The target is a SET domain-containing protein from Methanomicrobia.

Target sequence: MLFITVKDSPGRGRGIFAQRNFKTGEVIEICPVIVLPTEEIDALELTQLYNYYFAWGPDSKDAAIALGYGSLYNHSYTPNARYYKDFDNKLLKYVCIRDIKEDEEITINYNCDPEDKNPVWFDLAGPEDI

Starting minibinder, 72 residues: QSIEPLPFHMDLNDPHKKMKMGKYLLEIFEENGSLSENAQRFLKASADFFRKFPDYPEELRFFENLIELVSQ

In silico complex, binder last:
């Protein structure tokens, strides 16, 4: 039992919400990943998976598709969680970086680093943002 | 116009994704003659990313050249 659930997140599609309290440092989920070598990334462009893959490998040249809930967490510049990539074991680990209350949405920074304030590309998507 | 927005991508510290967005922003600049402050921040952040890794000299040159072009 992971004690997380998928719900609508208004204005952000679906999101991941806590079903219990989580403490700072606690592991939320360990997602196995399917690794695709670099040459398969162009094929992902033909699918919706292009919106959900993670860069993979120490040189970030490969792609990975997260299993479990790994591709459903929404972005925040003030996230309550972060992810870590374990290349050797092909795992994506989600960890609390502040206390999370039951029913709170669990968020990450899509720049990986929770302190990174650089704009994510969907903040650049509209004509007024470019 | 003919320029389509890029799809949203998770996990942005990815050289492939940064290059796709950089090329999109070049097209926007060529169309409009300018880029927004946020777009310029993305270019700078992308150049900083590629400076950290010796594997990406061509990508760094692309972003450095685009930053220079936009600042003229």
């Amino acid at each position: 039992m992971l004690f997380i659930t998928v719900k609508d997140s208004p204005g952000r599609g679906r999101g991941i919400f806590a079903q219990r309290n989580f403490k700072t440092g606690e592991v939320i989920e360990i997602c196995p990943v399917i690794v695709l070598p670099t040459e398969e990334i162009d094929a992902l462009e033909l699918t919706q998976l292009y919106n959900y893959y993670f860069a993979w490998g120490p040189d970030s040249k490969d792609a990975a598709i997260a299993l479990g809930y790994g591709s459903l967490y929404n972005h925040s510049y003030t996230p309550n969680a972060r992810y870590y990539k374990d290349f050797d074991n092909k795992l994506l680990k989600y960890v609390c970086i502040r206390d999370i209350k039951e029913d709170e949405e669990i968020t990450i920074n899509y720049n990986c680093d929770p302190e990174d304030k650089n704009p994510v590309w969907f903040d650049l998507a509209g004509p007024e943002d470019i | 116009q003919s320029i389509e927005p890029l799809p949203f991508h998770m996990d942005l510290n990815d050289p492939h994704k940064k290059m796709k967005m950089g090329k999109y922003l070049l097209e926007i600049f060529e169309e409009n003659g300018s880029l927004s402050e946020n777009a310029q921040r993305f270019l700078k952040a992308s150049a900083d990313f590629f400076r950290k890794f010796p594997d990406y000299p061509e990508e760094l040159r692309f972003f450095e050249n685009l930053i220079e072009l936009v600042s003229q």

The structures described here, like every gain, loss and draw in binding, were computed rather than measured.

## Trial 1: L12N and F53L

When it came to L12N with F53L, predicted binding got better. Binder Leu12 had rested against target Tyr110, Val120 and Trp121. Asn12 kept its backbone hydrogen bond to Tyr110 and added bonds to target Asn111 and the Pro119 backbone, suggesting that a small amide suits this spot. Binder position 53 made no lasting contact either way, though its contribution was not isolated. Both changes were carried forward.

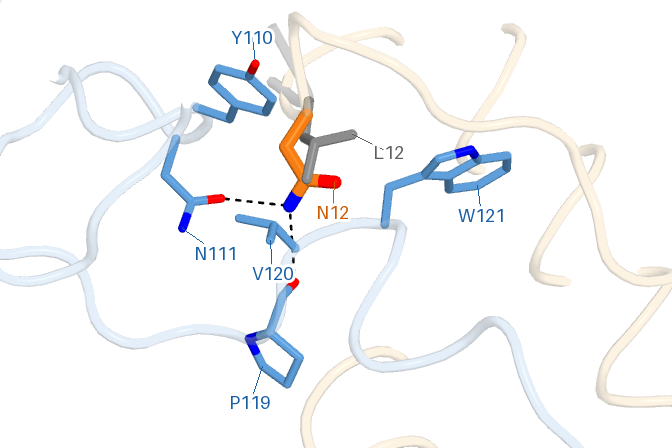
L12N beside target Tyr110, Asn111 and Pro119, with the old side chain gray, the new one orange and target residues blue. In every panel, a dashed line is a polar contact in that particular model; some don't hold up in repeat predictions, and the text doesn't count them.

## Trial 2: S36K and A45H

The S36K, A45H variant's affinity was estimated to be lower than that of the running best. Binder Lys36 kept a backbone bond to target Ile130 but lost serine's hydrogen bond to the Asp129 backbone. Binder His45 gained a hydrogen bond to target Asn118, which alanine had only touched, but this apparently did not compensate.

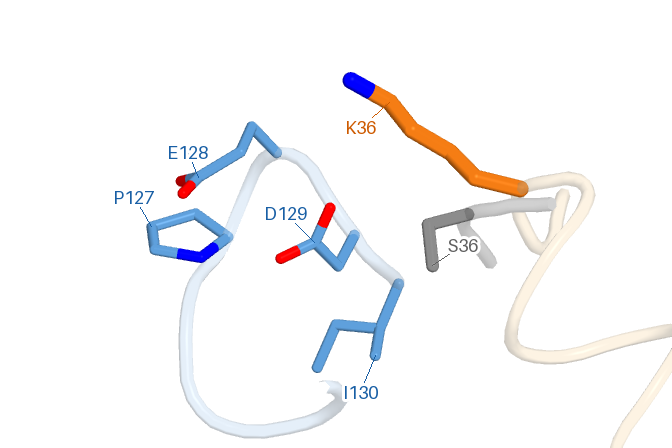
S36K near target Asp129 and Ile130.

## Trial 3: D11G and D14N

According to the predictions, D11G with D14N severely compromised binding. Binder Asp11 had touched target Phe54, hydrogen-bonded to the Ala55 backbone and formed a salt bridge with Lys85. Binder Asp14 had bonded to target Tyr53. The variant could not be placed reliably, so blaming the two missing carboxylates is an inference.

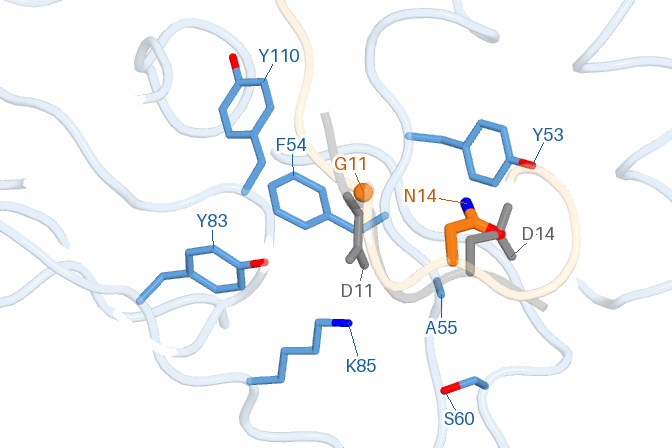
D11G and D14N with target Tyr53, Phe54, Ala55 and Lys85.

## Trial 4: N13H and Y56V

The N13H, Y56V variant was predicted to be a far worse binder than the running best. Binder His13 preserved the hydrogen bond to the target's Asn111 backbone. Binder Tyr56 had bonded to the target's Asp59 backbone and leaned on Lys61, whereas the short valine only grazed that lysine. Losing tyrosine's reach may have mattered, though the contacts hardly explain so large a drop.

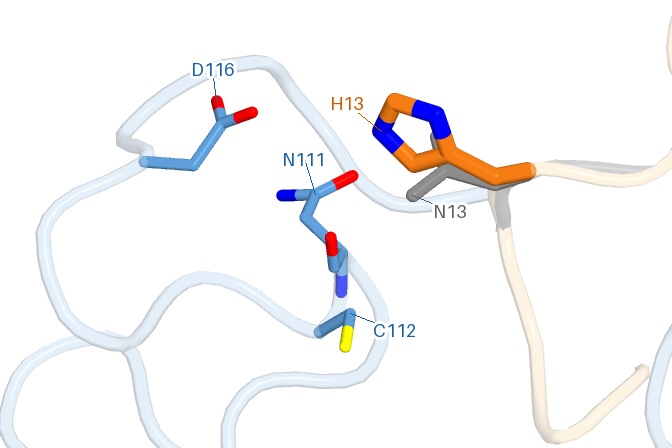
N13H beside target Asn111, Cys112 and Asp116.

## Trial 5: F8L and M10Y

With F8L and M10Y, the modelled complex seemed more loosely bound. Binder Phe8 had touched target Asn51, Tyr52, Tyr110 and Phe122, and leucine retained only Asn51. Binder Tyr10 picked up Tyr52 but gave up methionine's contacts with target Phe54, Ser71 and Tyr73. A rigid ring may fit there less easily than a flexible chain.

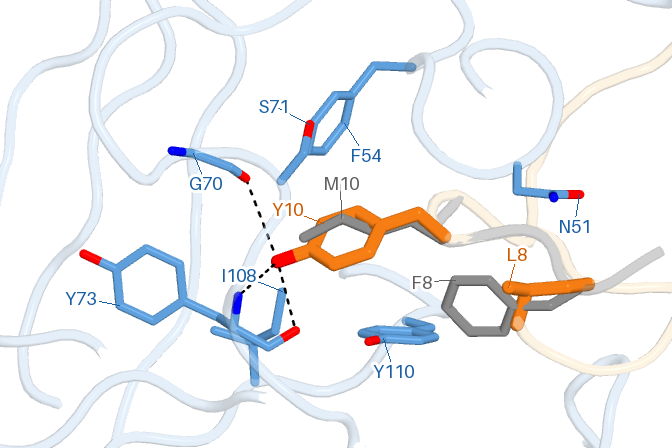
M10Y and F8L among target Asn51, Phe54, Ser71 and Tyr110.

## Trial 6: M10R, R41A, D55T and Y56A

M10R, R41A, D55T and Y56A yielded a binder predicted to grip less firmly than the running best. Binder Arg10 added hydrogen bonds to target Tyr110 and the Ser71 backbone, and D55T removed a negative charge near target Asp59. However, binder Ala41 lost arginine's bond to the target's Lys117 backbone, and Ala56 lost tyrosine's hold on target Asp59 and Lys61. Those losses may have outweighed the gains.

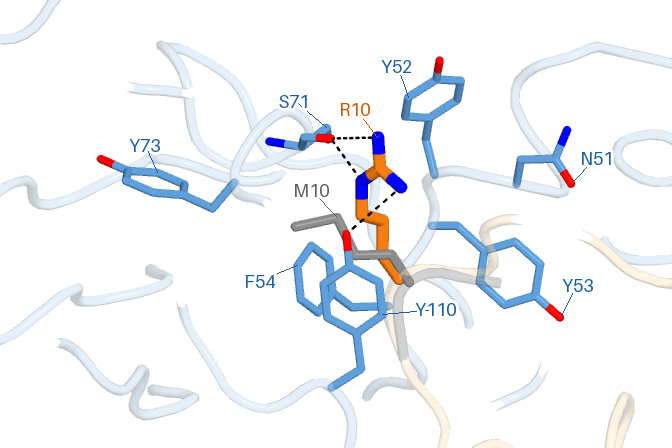
M10R with target Tyr52, Phe54, Ser71 and Tyr110.

## Trial 7: H9K and S36T

As for H9K with S36T, predicted binding stayed about where it was. Binder His9 had bonded to the target's Tyr53 backbone and touched Trp121. Lysine instead lay against target Asn51 and Tyr110, both of which binder Phe8 let go, so contacts seem to have been traded. Binder Thr36, also a hydroxyl-bearing residue, preserved serine's hydrogen bonds. Neither change was kept.

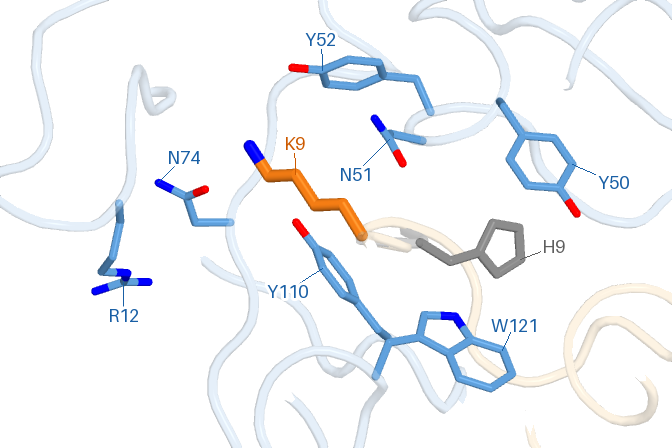
H9K near target Asn51, Tyr110 and Trp121.

## Trial 8: L6G and Y56L

The L6G, Y56L variant's affinity was estimated to fall below that of the running best. Binder Gly6 lost leucine's contact with target Trp121, while binder Leu56 held neither Asp59 nor Lys61 on the target. Either loss could be responsible, but hydrophobic bulk alone did not reproduce tyrosine's interactions.

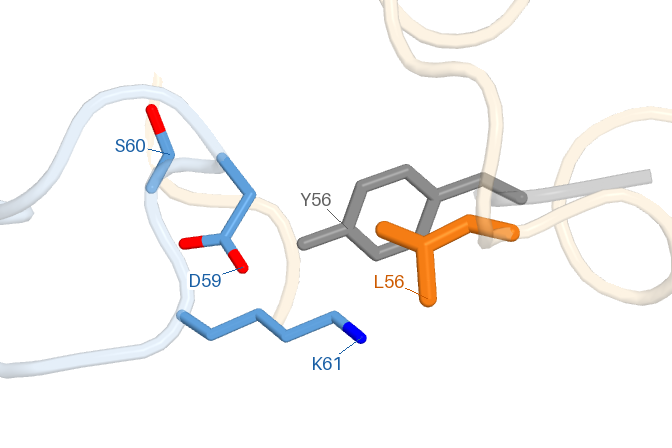
Y56L beside target Asp59, Ser60 and Lys61.

## Trial 9: D11A and D14K

In the calculations, D11A with D14K appeared to damage binding badly. No trustworthy arrangement of the complex emerged. Alanine cannot make binder Asp11's salt bridge to target Lys85, and D14K reversed the charge beside target Tyr53. As in trial 3, the acidic pair seemed important, with each member's share unresolved.

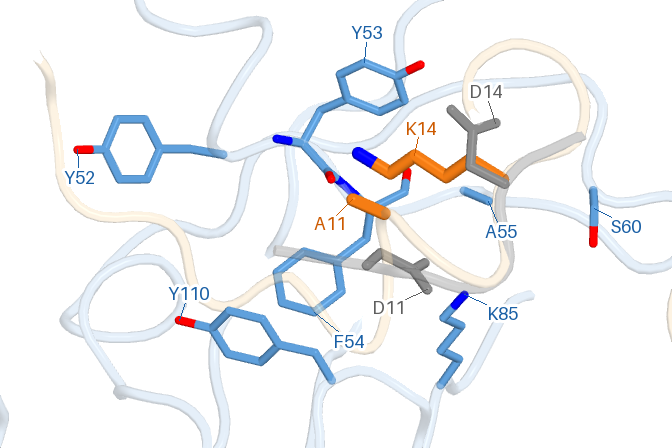
D11A and D14K laid onto the earlier design's pose, near target Tyr53, Phe54 and Lys85.

## Trial 10: M10G, N12D, H16R and S36T

The M10G, N12D, H16R, S36T variant was a worse predicted binder than the running best. Binder Gly10 lost methionine's packing and its backbone bond to target Asn51. Binder Asp12 lacked asparagine's bonds to target Asn111 and Pro119, and binder Thr36 disengaged. Binder Arg16 traded contact with target Tyr50 for bonds to the backbone of Ser60, Lys61 and Asp62, but its own effect could not be separated.

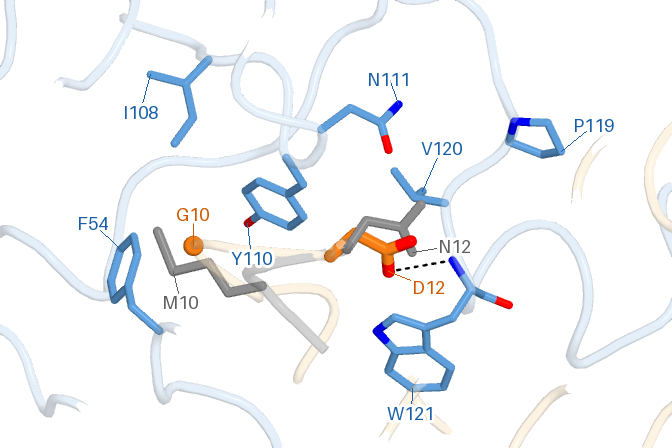
N12D and M10G with target Phe54, Tyr110, Asn111 and Trp121.

## Trial 11: H9K, M10G, N12D and P15F

With H9K, M10G, N12D and P15F, the computed complex seemed far more loosely bound. Its geometry was too uncertain to read contacts from. The changes removed the binder's Met10 side chain and Asn12 amide, and replaced the proline that had sat against target Ser60. Lysine at binder position 9 did not rescue the combination.

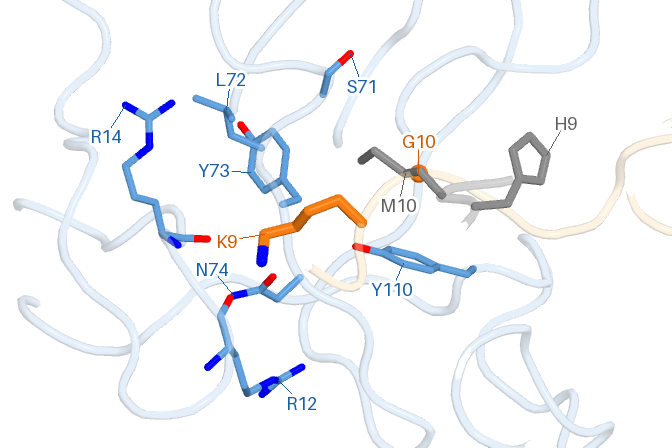
H9K and M10G laid onto the earlier design's pose, near target Ser71, Leu72, Asn74 and Tyr110.

## Trial 12: I3L, H9R, M10G and F42Y

I3L, H9R, M10G and F42Y produced a binder expected to grip more firmly than the running best. Binder Arg9 lay against target Tyr52, Leu72 and Tyr110, hydrogen-bonding to Asn74 and the backbones of Arg14, Ser71 and Leu72. Arginine's long chain and multiple donors suit such a site.

Binder Gly10 kept the backbone bond to target Asn51 and may have made room for the arginine, which would explain why glycine fared differently without it. Binder Tyr42 added contact with target Trp121, while position 3 stayed unengaged. All four changes were carried forward, with none tested alone.

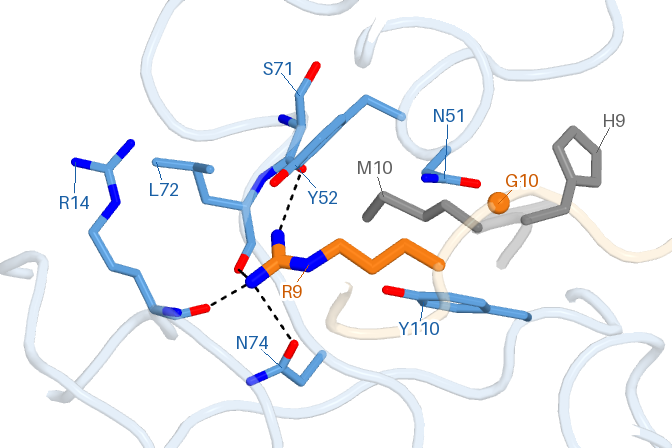
H9R and M10G among target Arg14, Tyr52, Leu72, Asn74 and Tyr110.

## Trial 13: D11P, P15R, L25V and D55M

When it came to D11P, P15R, L25V and D55M, predicted binding got much worse. Binder Pro11 still touched target Phe54 but lost the Ala55 hydrogen bond and Lys85 salt bridge, a plausible main cost. Binder Met55 also gave up a salt bridge, to target Lys61, although binder Arg15 bonded to that lysine's backbone. Binder Val25 stayed against target Ile130.

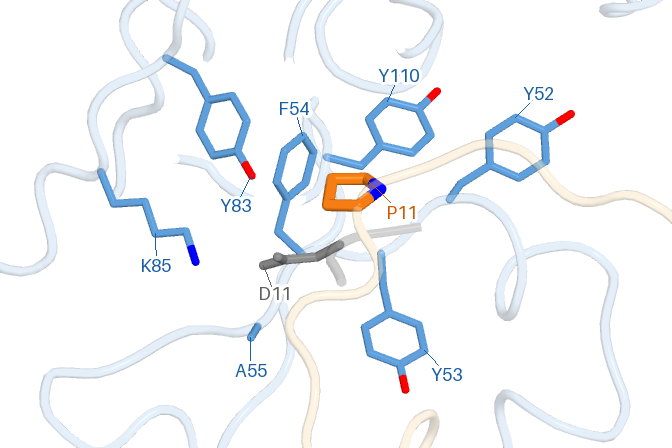
D11P beside target Phe54, Ala55 and Lys85.

## Trial 14: P7Q, F8A, G10L and Y42M

The P7Q, F8A, G10L, Y42M variant's affinity was estimated to be far below that of the running best. Binder Leu10 filled much of methionine's former site, while binder Arg9 lost contacts with target Arg14, Tyr52 and Leu72, hinting that the two side chains compete for space. Binder Ala8 also lost aromatic packing with target Trp121 and Phe122. The binder's Met42 kept tyrosine's partners, and its Gln7 only brushed the surface.

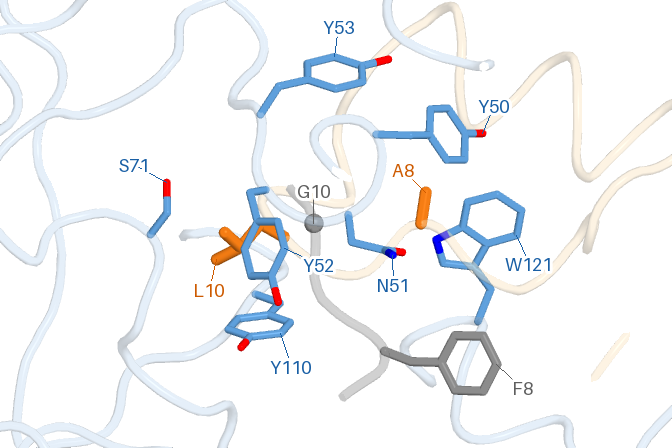
G10L and F8A with target Tyr50, Tyr52, Ser71 and Tyr110.

## Trial 15: S34R and E37K

According to the predictions, S34R with E37K was roughly neutral. Binder position 34 only skimmed target Ile130 as either residue, and position 37 had no regular partner. The added positive charge apparently had little to act on, and neither change was kept.

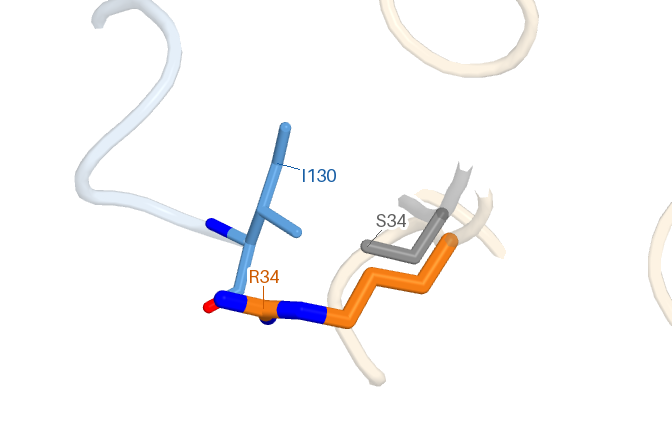
S34R near target Ile130.

## Trial 16: E37K and N65D

The E37K, N65D variant was modelled as about as good a binder as the running best. Both positions sit on binder helices and made no sustained target contact before or after, which fits the result. The running best stayed unchanged.

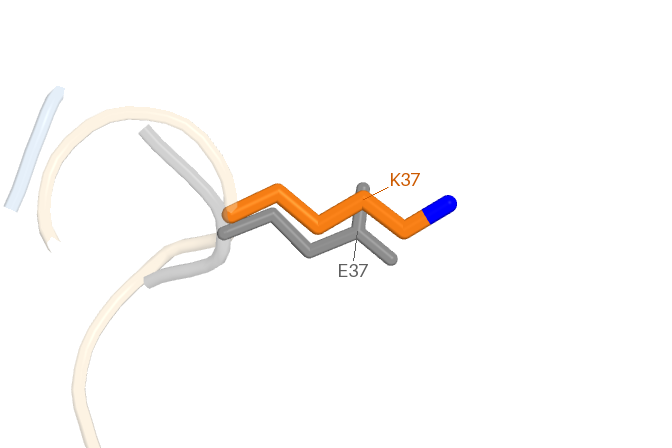
E37K, with no target residue close enough to be drawn.

## Trial 17: R9F, D11G, N12D and N38E

With R9F, D11G, N12D and N38E, the predicted complex seemed much more loosely bound. Binder Phe9 could not reproduce arginine's hydrogen-bond network. The loop also appeared to slip by one residue: binder Asp12 took over Asp11's target partners, Phe54, Ala55 and Lys85, while binder Asn13 inherited the backbone bond to target Tyr110. Binder Glu38 brought a like charge close to target Asp123, another possible cost.

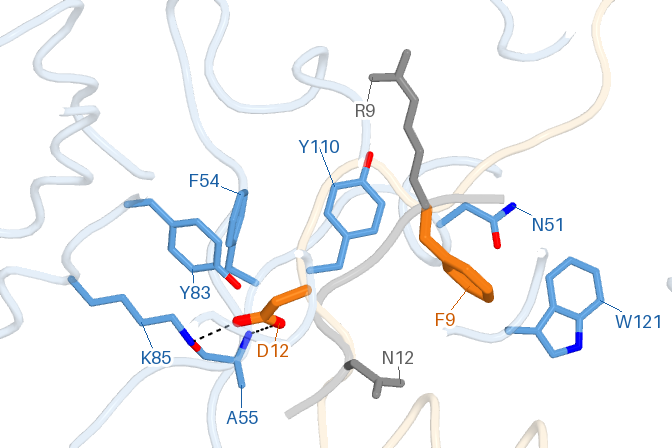
R9F and N12D among target Phe54, Lys85, Tyr110 and Trp121.

## Trial 18: H16R and I28E

H16R with I28E yielded a binder predicted to grip more firmly than the running best. Binder His16 had touched target Ile41 and Tyr50. Arginine kept Ile41 and reached the backbone of target Ser60, Lys61 and Asp62, as in trial 10, but this time with binder Arg9 and Asn12 in place.

Binder Glu28 and Ser36 let go of target Ile130, while binder Met21 gained contact with it and Ala125. The new hydrogen bonds are a plausible source of the gain, though neither change was isolated. Both were kept.

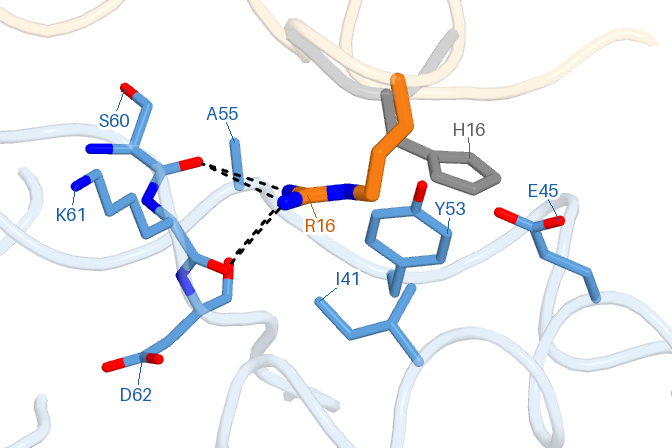
H16R with target Ile41, Ser60, Lys61 and Asp62.

## The final design

The best design came from trial 18 and was predicted to bind far better than the start, with a confidently modelled interface. It carried I3L, H9R, M10G, L12N, H16R, I28E, F42Y and F53L.

Final sequence: QSLEPLPFRGDNNDPRKKMKMGKYLLEEFEENGSLSENAQRYLKASADFFRKLPDYPEELRFFENLIELVSQ

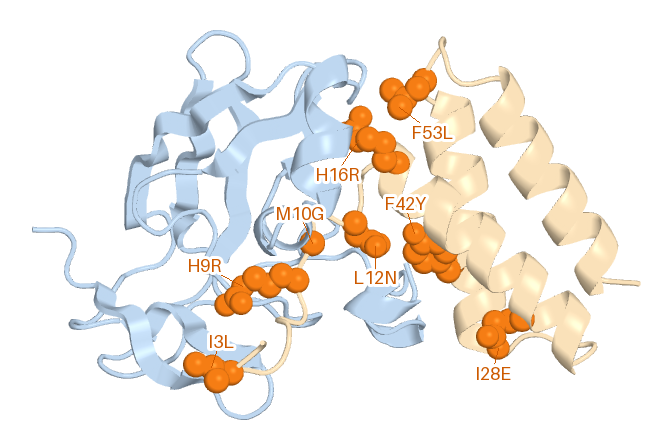
The whole final complex, with the target pale blue, the binder pale orange and side chains that differ from the start as orange spheres.

## What this target wants

Changes always came in groups, so these preferences are inferences. The predictions favored an interface centered on binder loop positions 8 to 14. They favored an aromatic ring at 8 against target Phe122, and arginine at 9 reaching target Asn74 and nearby backbone, paired with glycine at 10. Aspartate at 11 met target Lys85, asparagine at 12 bonded to target Asn111 and neighboring backbone, and aspartate at 14 bonded to target Tyr53.

Beyond that loop, they favored binder Arg16 for reaching the target backbone around Lys61, and binder Tyr56 for reaching target Asp59. The binder's Met21 and Tyr42 supplied broad packing surfaces against target Trp121 and Leu124.

Above all, the predictions argued against replacing binder Asp11, since every variant that did so fared far worse. They also disfavored designs that shrank Phe8 or Tyr56, put aspartate at 12, or crowded Arg9 with a bulky neighbor at 10. Glycine at 10 appeared in a predicted improvement only with Arg9 beside it.